Side-chain changes in a minibinder against a Cupriavidus transposase

The target is an IS116/IS110/IS902 family transposase from Cupriavidus, or possibly one domain of it.

Target sequence: MVLARFALQIRPPARPLPDEAQREFADLLDRRSQLVAMRAQEKAWVATAPPVALKSLKEHIAWLDARIKSHDIDMTHKLRTSDVWKNKVELLDSMPT

Starting binder sequence: MDFFKNLSEKEFIELFKLFIKLAKNPDEKEGVADIFYLLLKEEYDKEKTKKIAEYMYKNYVAQ

Modelled complex:
């Protein structure tokens, strides 16, 4: 009942510099998208919820709103301290068209 | 060190365009723009932040 062995050998190792920074940023965007999807699902349930469930649904939506905001703030802090992304801007400015 | 406080408006837009290219779908593009909007608010006054943000969302997110 164990056929998962082959999947572990396909992933190439991370390359230094831009691949690692891109992967981290993409992972943070993926988590943000998961939070947004959870909020959208809760908002959809509000439309048909019985009155006894409305309070808990609306509280959860408010929590998700706050979590998304704090997640975005954390992402800006990571971007502000990353020398890798600063260097990419300098490269783009040196490229023709 | 906070390198964003030394970026010109042009450099800011070029960095944003680079990050937009990394986004895999429209939800991720909107996320990039939301994050960059927060960065803009730290660098520019309200009028300029709004102008640049409208440009970013109109040209790279609302597709």

All structures and binding effects here are computed predictions, so experiments might show something different.

Mutant 1. Phe19Ala + Asp34Arg + Glu42Asp: predicted binding improves greatly over the starting design. Binder Ala19 keeps the phenylalanine's contacts with target Phe25 and Trp85 but not Leu79. Arg34 gives up a salt bridge to target Arg32, while the shorter Asp42 gains one to target Arg80. Less bulk may let the helices settle together, though no change is tested alone. All three are carried forward.

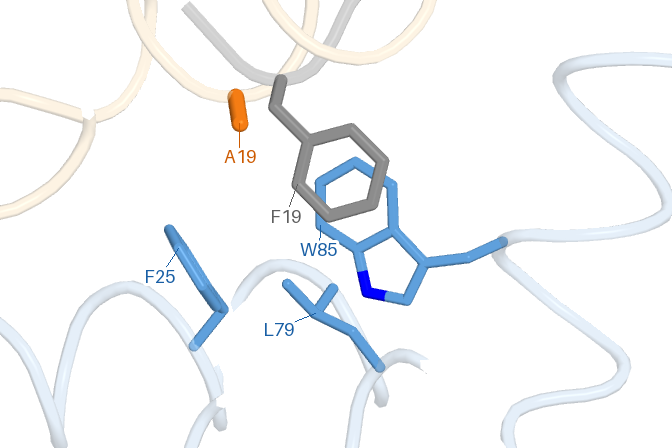
Phe19Ala, with the old side chain gray, the new one orange, and target Phe25, Leu79 and Trp85 blue. Each close-up shows one of several predicted models, with close polar atoms joined by dashes; the text counts only contacts that most of the models share.

Mutant 2. For Ala19Trp + Glu28Phe + Ile35Thr, the predicted outcome is a large loss of affinity. No reliable pose emerges. Tryptophan may crowd target Phe25 and Trp85, and threonine may weaken the packing isoleucine provides against target Asp72, Met75 and Thr76.

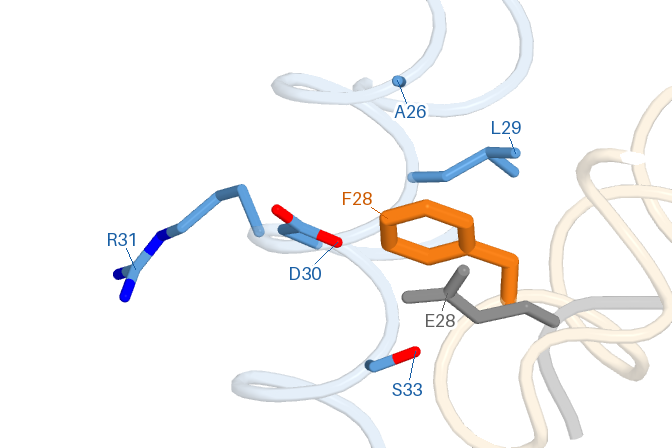
Glu28Phe, overlaid on the earlier pose, with target Ala26, Leu29, Asp30, Arg31 and Ser33.

Mutant 3. Following Leu7Trp + Ala23Leu, the complex shows severely impaired predicted binding. Beforehand, binder Leu7 rests on target Val89 and binder Ala23 grazes target Leu29. These loop positions may lack room for larger side chains, but the new pose is too uncertain to tell.

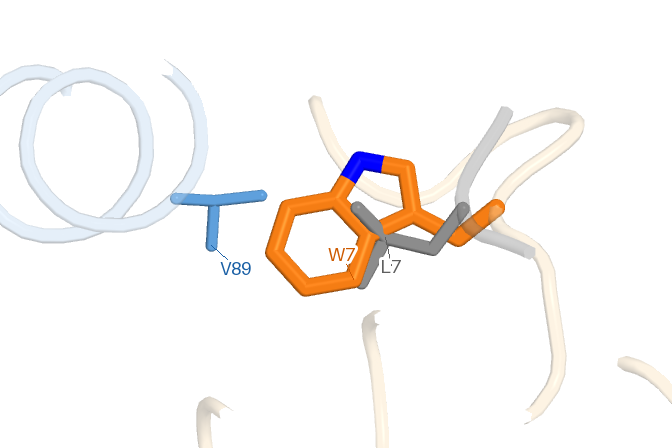
Leu7Trp, overlaid on the earlier pose, with target Val89.

Mutant 4. The computed verdict on Glu14Asn + Leu18Ile + Phe36Met is strongly detrimental. Asn14 gains a hydrogen bond to target Asp93, and Ile18 extends its packing beyond target Lys88 to Trp85, Val89 and Leu92. However, Met36 nearly loses target Leu79, and binder Asp2, Ala19 and Val32 lose interactions with target Arg80, Trp85 and Phe25, respectively. These losses apparently outweigh the gains.

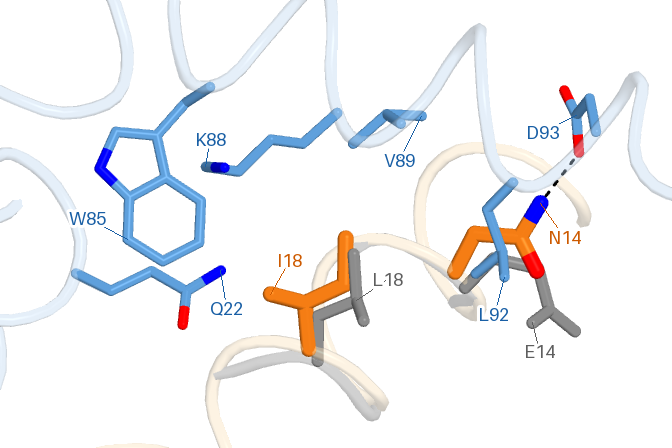
Leu18Ile + Glu14Asn, with the old binder overlaid on the new pose, near target Trp85, Lys88, Val89, Leu92 and Asp93.

Mutant 5. When it comes to Asp27Glu + Glu28His, predicted binding gets better. In the binder's second helix, Asp27 has no steady partner, whereas the longer Glu27 forms a salt bridge with target Arg32 and touches Ser33. His28 stays on target Leu29 and replaces a likely repulsion from target Asp30 with a hydrogen bond. Both changes are kept.

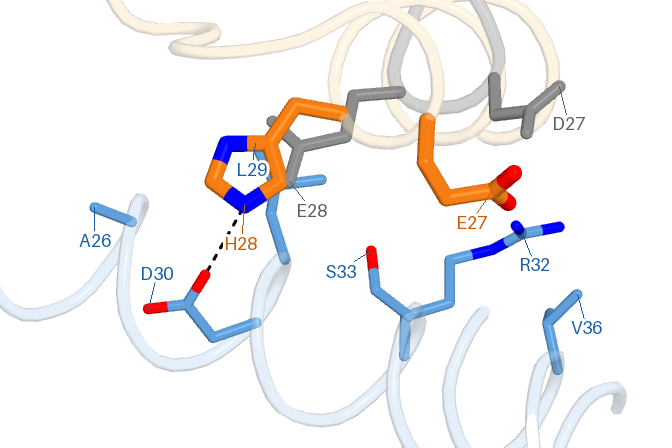
Asp27Glu + Glu28His with target Leu29, Asp30, Arg32 and Ser33.

Mutant 6. Met1Gln + His28Trp + Leu39Met: predicted binding deteriorates sharply versus the best design so far. Gln1 remains peripheral. Trp28 spreads over target Ala26, Leu29 and Asp30 but loses histidine's hydrogen bond, while Met39 adds target Leu79 and a backbone hydrogen bond with Arg80. The binder also shifts, so the added contacts may come at the expense of overall fit.

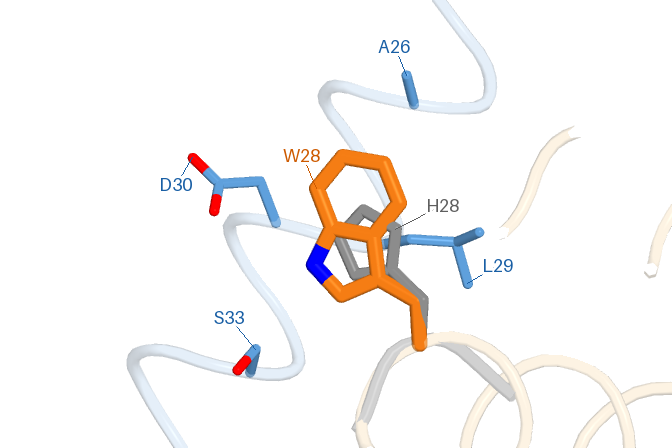
His28Trp with target Ala26, Leu29, Asp30 and Ser33.

Mutant 7. For Leu18Ile + Val32Gly, the prediction is a large loss of affinity, with no dependable pose. Glycine removes the side chain covering target Phe25 and Leu29 and may loosen the binder's helix. Leu18Ile alters a contact with target Leu17, Trp85 and Lys88 and also appears in mutant 4, so either change could be responsible.

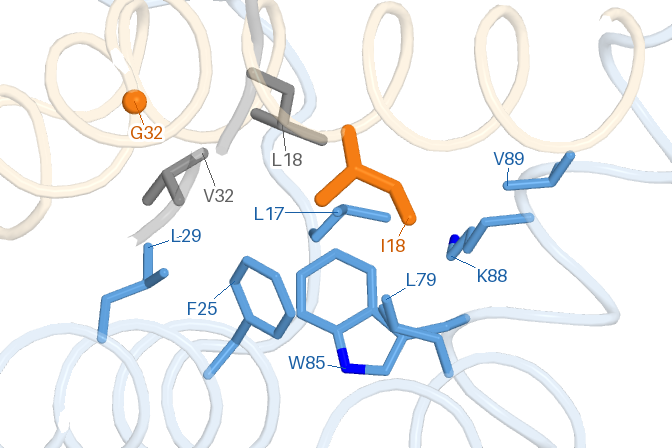
Leu18Ile + Val32Gly with target Leu17, Phe25, Leu29, Trp85 and Lys88.

Mutant 8. Following His28Val + Gly31Met + Leu39Tyr, modelled binding is greatly impaired, and the binder's placement is uncertain. Valine cannot reproduce histidine's hydrogen bond to target Asp30. Methionine may be too bulky near target Leu29 and Arg32, as may tyrosine against target Thr76 and Arg80.

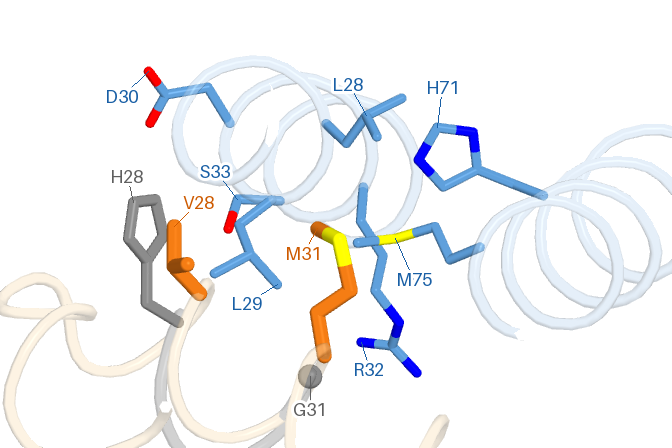
His28Val + Gly31Met, overlaid on the earlier pose, with target Leu29, Asp30, Arg32 and Met75.

Mutant 9. The computed verdict on Leu15Glu + Leu22Asp + Lys24Arg is heavily detrimental. Asp22 and Arg24 form salt bridges with target Arg15 and Asp30, respectively. But binder position 15 leaves target Trp85 and Val89 for Leu92, and position 22 abandons target Gln22, Phe25 and Trp85. The charge pairs probably cannot repay the lost hydrophobic packing.

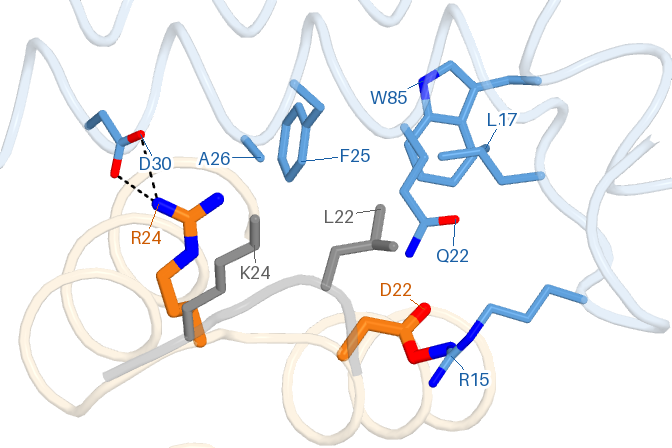
Leu22Asp + Lys24Arg with target Arg15, Gln22, Phe25, Asp30 and Trp85.

Mutant 10. With Leu22Phe + Arg34Lys, predicted binding gets worse. Phe22 meets target Gln22, Phe25 and Trp85 just as leucine does, so its extra bulk finds no new partner. Lys34 only brushes target Arg32, where arginine packs against it, which may contribute to the loss.

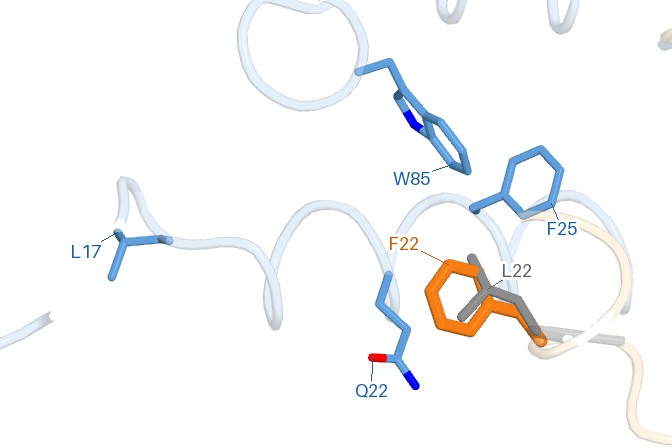
Leu22Phe with target Leu17, Gln22, Phe25 and Trp85.

Mutant 11. Glu11Gln + Leu22Ile: predicted binding improves over the best design so far. Neutral Gln11 hydrogen-bonds to target Asp93, where glutamate places like charges together. Ile22, branched closer to the backbone, keeps leucine's partners and adds target Ala26. Either could explain the gain, and both are carried forward.

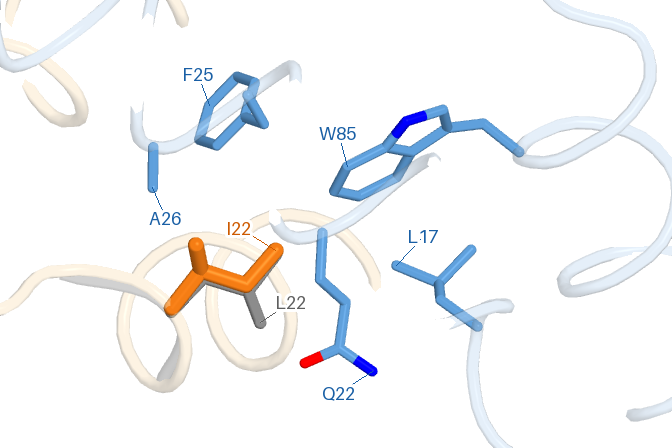
Leu22Ile with target Gln22, Phe25, Ala26 and Trp85.

Mutant 12. For Ala19Ser + Leu39Glu, the expected outcome is a steep loss of affinity. Without a trustworthy pose, the old contacts are the only guide. Both changes add polarity where nonpolar side chains pack, Ala19 against target Phe25 and Trp85, and Leu39 against target Thr76 and Arg80. Burying polar groups there may be costly.

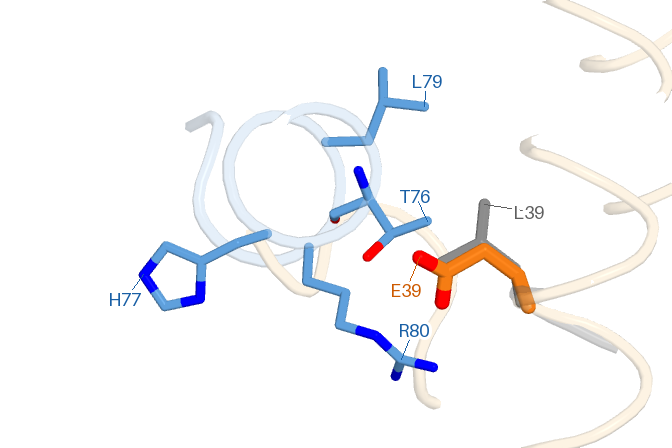
Leu39Glu, overlaid on the earlier pose, with target Thr76, His77, Leu79 and Arg80.

Mutant 13. Following Met1Ser + His28Gln + Ala33Leu, the complex shows improved predicted binding. Gln28 retains contact with target Leu29, and its flexible amide hydrogen-bonds to target Ser33 as well as Asp30. Binder Ser1 hardly meets the target and Leu33 has no steady contact, so the visible gain centres on position 28, though its effect is not isolated. All three changes are kept.

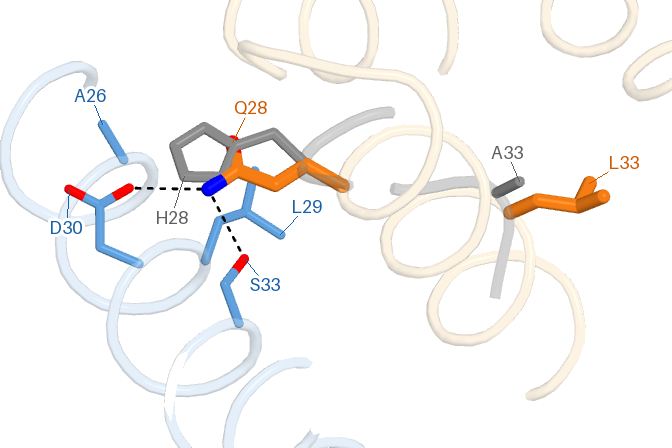
His28Gln + Ala33Leu with target Ala26, Leu29, Asp30 and Ser33.

Mutant 14. The computed verdict on Ile22Arg + Leu38Ala is strongly detrimental. Arg22 forms a salt bridge with target Asp30 but leaves Gln22, Phe25 and Trp85, and the binder shifts. Ala38 loses leucine's packing against target Asp72 and Thr76. As in mutant 9, trading packing for a charge pair seems unfavorable.

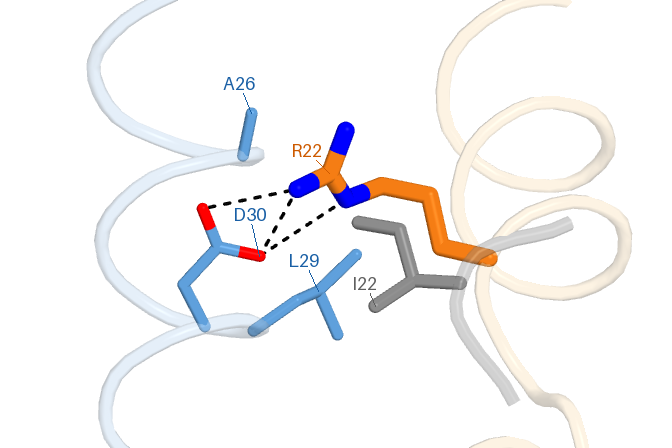
Ile22Arg, with the old binder overlaid on the new pose, near target Ala26, Leu29 and Asp30.

Mutant 15. When it comes to Leu18Glu + Lys51Arg, predicted binding stays about where it is. By now binder Leu18 only skims target Trp85, Lys88 and Leu92, and glutamate is similarly peripheral, which may explain the tolerance. Position 51, in the binder's third helix, has no steady target contact. Neither change is kept.

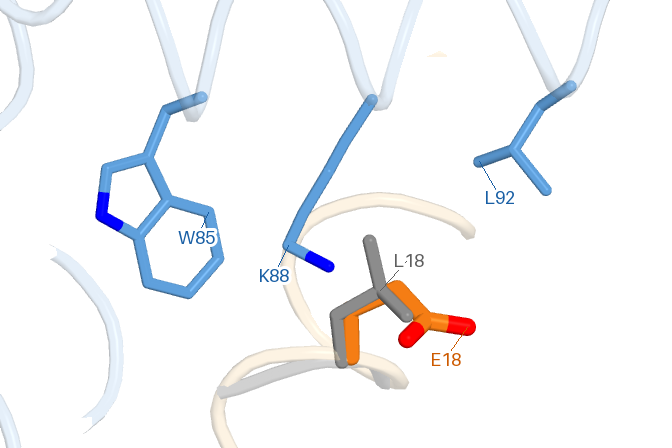
Leu18Glu with target Trp85, Lys88 and Leu92.

Mutant 16. Lys29Arg + Tyr44Phe: predicted binding holds roughly steady versus the best design so far. Neither position engages the target before or after. Elsewhere, binder Phe3 and Glu14 gain packing while binder Ile35 loses some, with no clear net effect. The changes are dropped.

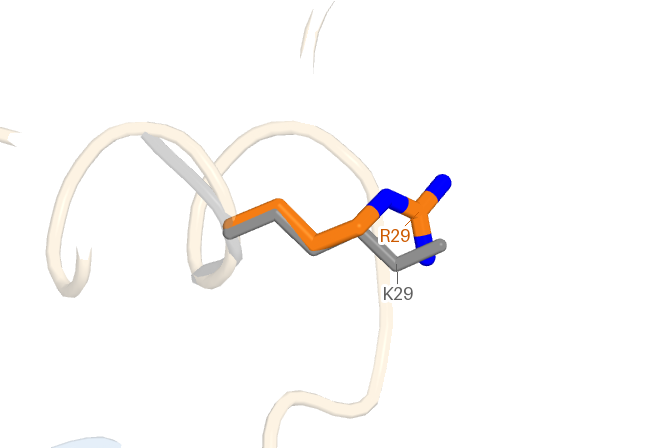
Lys29Arg, with no target residue close enough to draw.

Mutant 17. For Lys17Arg + Glu54Lys, the prediction is essentially no change in affinity. Neither the old nor the new side chains contact the target steadily, which probably explains why even a charge reversal matters little. These changes are not kept.

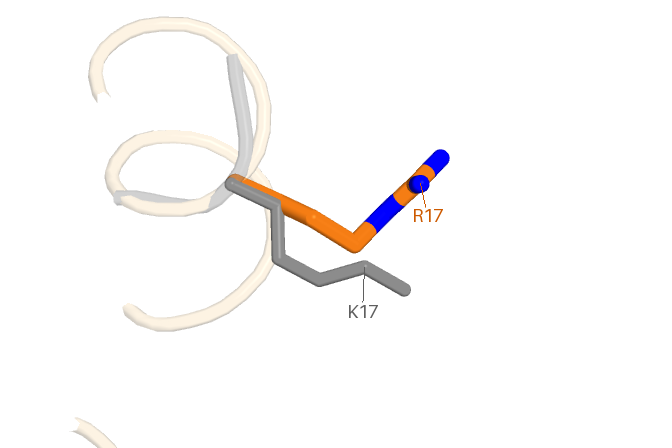
Lys17Arg, with no target residue near enough to show.

The best design overall is mutant 13, predicted to bind far better than the start and modelled with a confident interface. It carries Met1Ser + Glu11Gln + Phe19Ala + Leu22Ile + Asp27Glu + Glu28Gln + Ala33Leu + Asp34Arg + Glu42Asp.

Final binder sequence: SDFFKNLSEKQFIELFKLAIKIAKNPEQKEGVLRIFYLLLKDEYDKEKTKKIAEYMYKNYVAQ

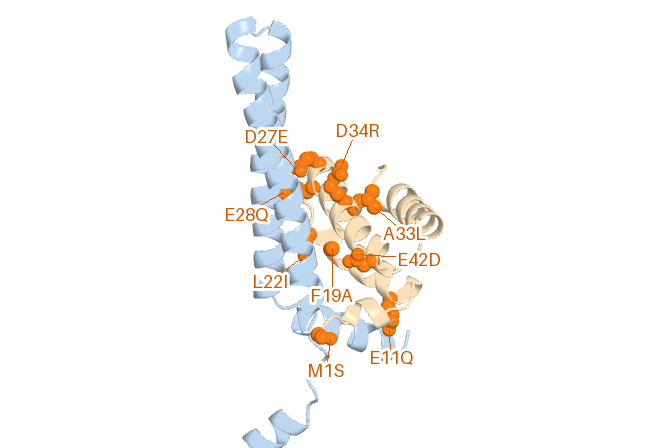
The final complex, with the target pale blue, the binder pale orange and side chains that differ from the start as orange spheres.

The predictions favor closely fitted nonpolar side chains over target Phe25, Leu29, Trp85 and Val89, supplied by binder Phe3, Leu15, a small Ala19, Ile22 and Val32. Binder Phe4, Ile35, Phe36, Leu38 and Leu39 continue this packing along the target helix from Asp72 to Arg80.

Around that core, they favor matched polar partners. Binder Asp2, Asp42 and Glu43 pair with target Arg80, binder Glu27 with target Arg32, and binder Lys24 with target Asp30. At binder positions 11 and 28, neutral hydrogen-bonding side chains appear preferable to acids facing target Asp93 and Asp30.

Because the changes come in groups, rules for single positions remain inferences. The predictions disfavor designs with charges at binder positions 15, 22 or 39, large aromatic rings at 7, 19 or 28, or truncated side chains at 32 or 38. Above all, they suggest keeping the hydrophobic packing even when giving it up would add a salt bridge.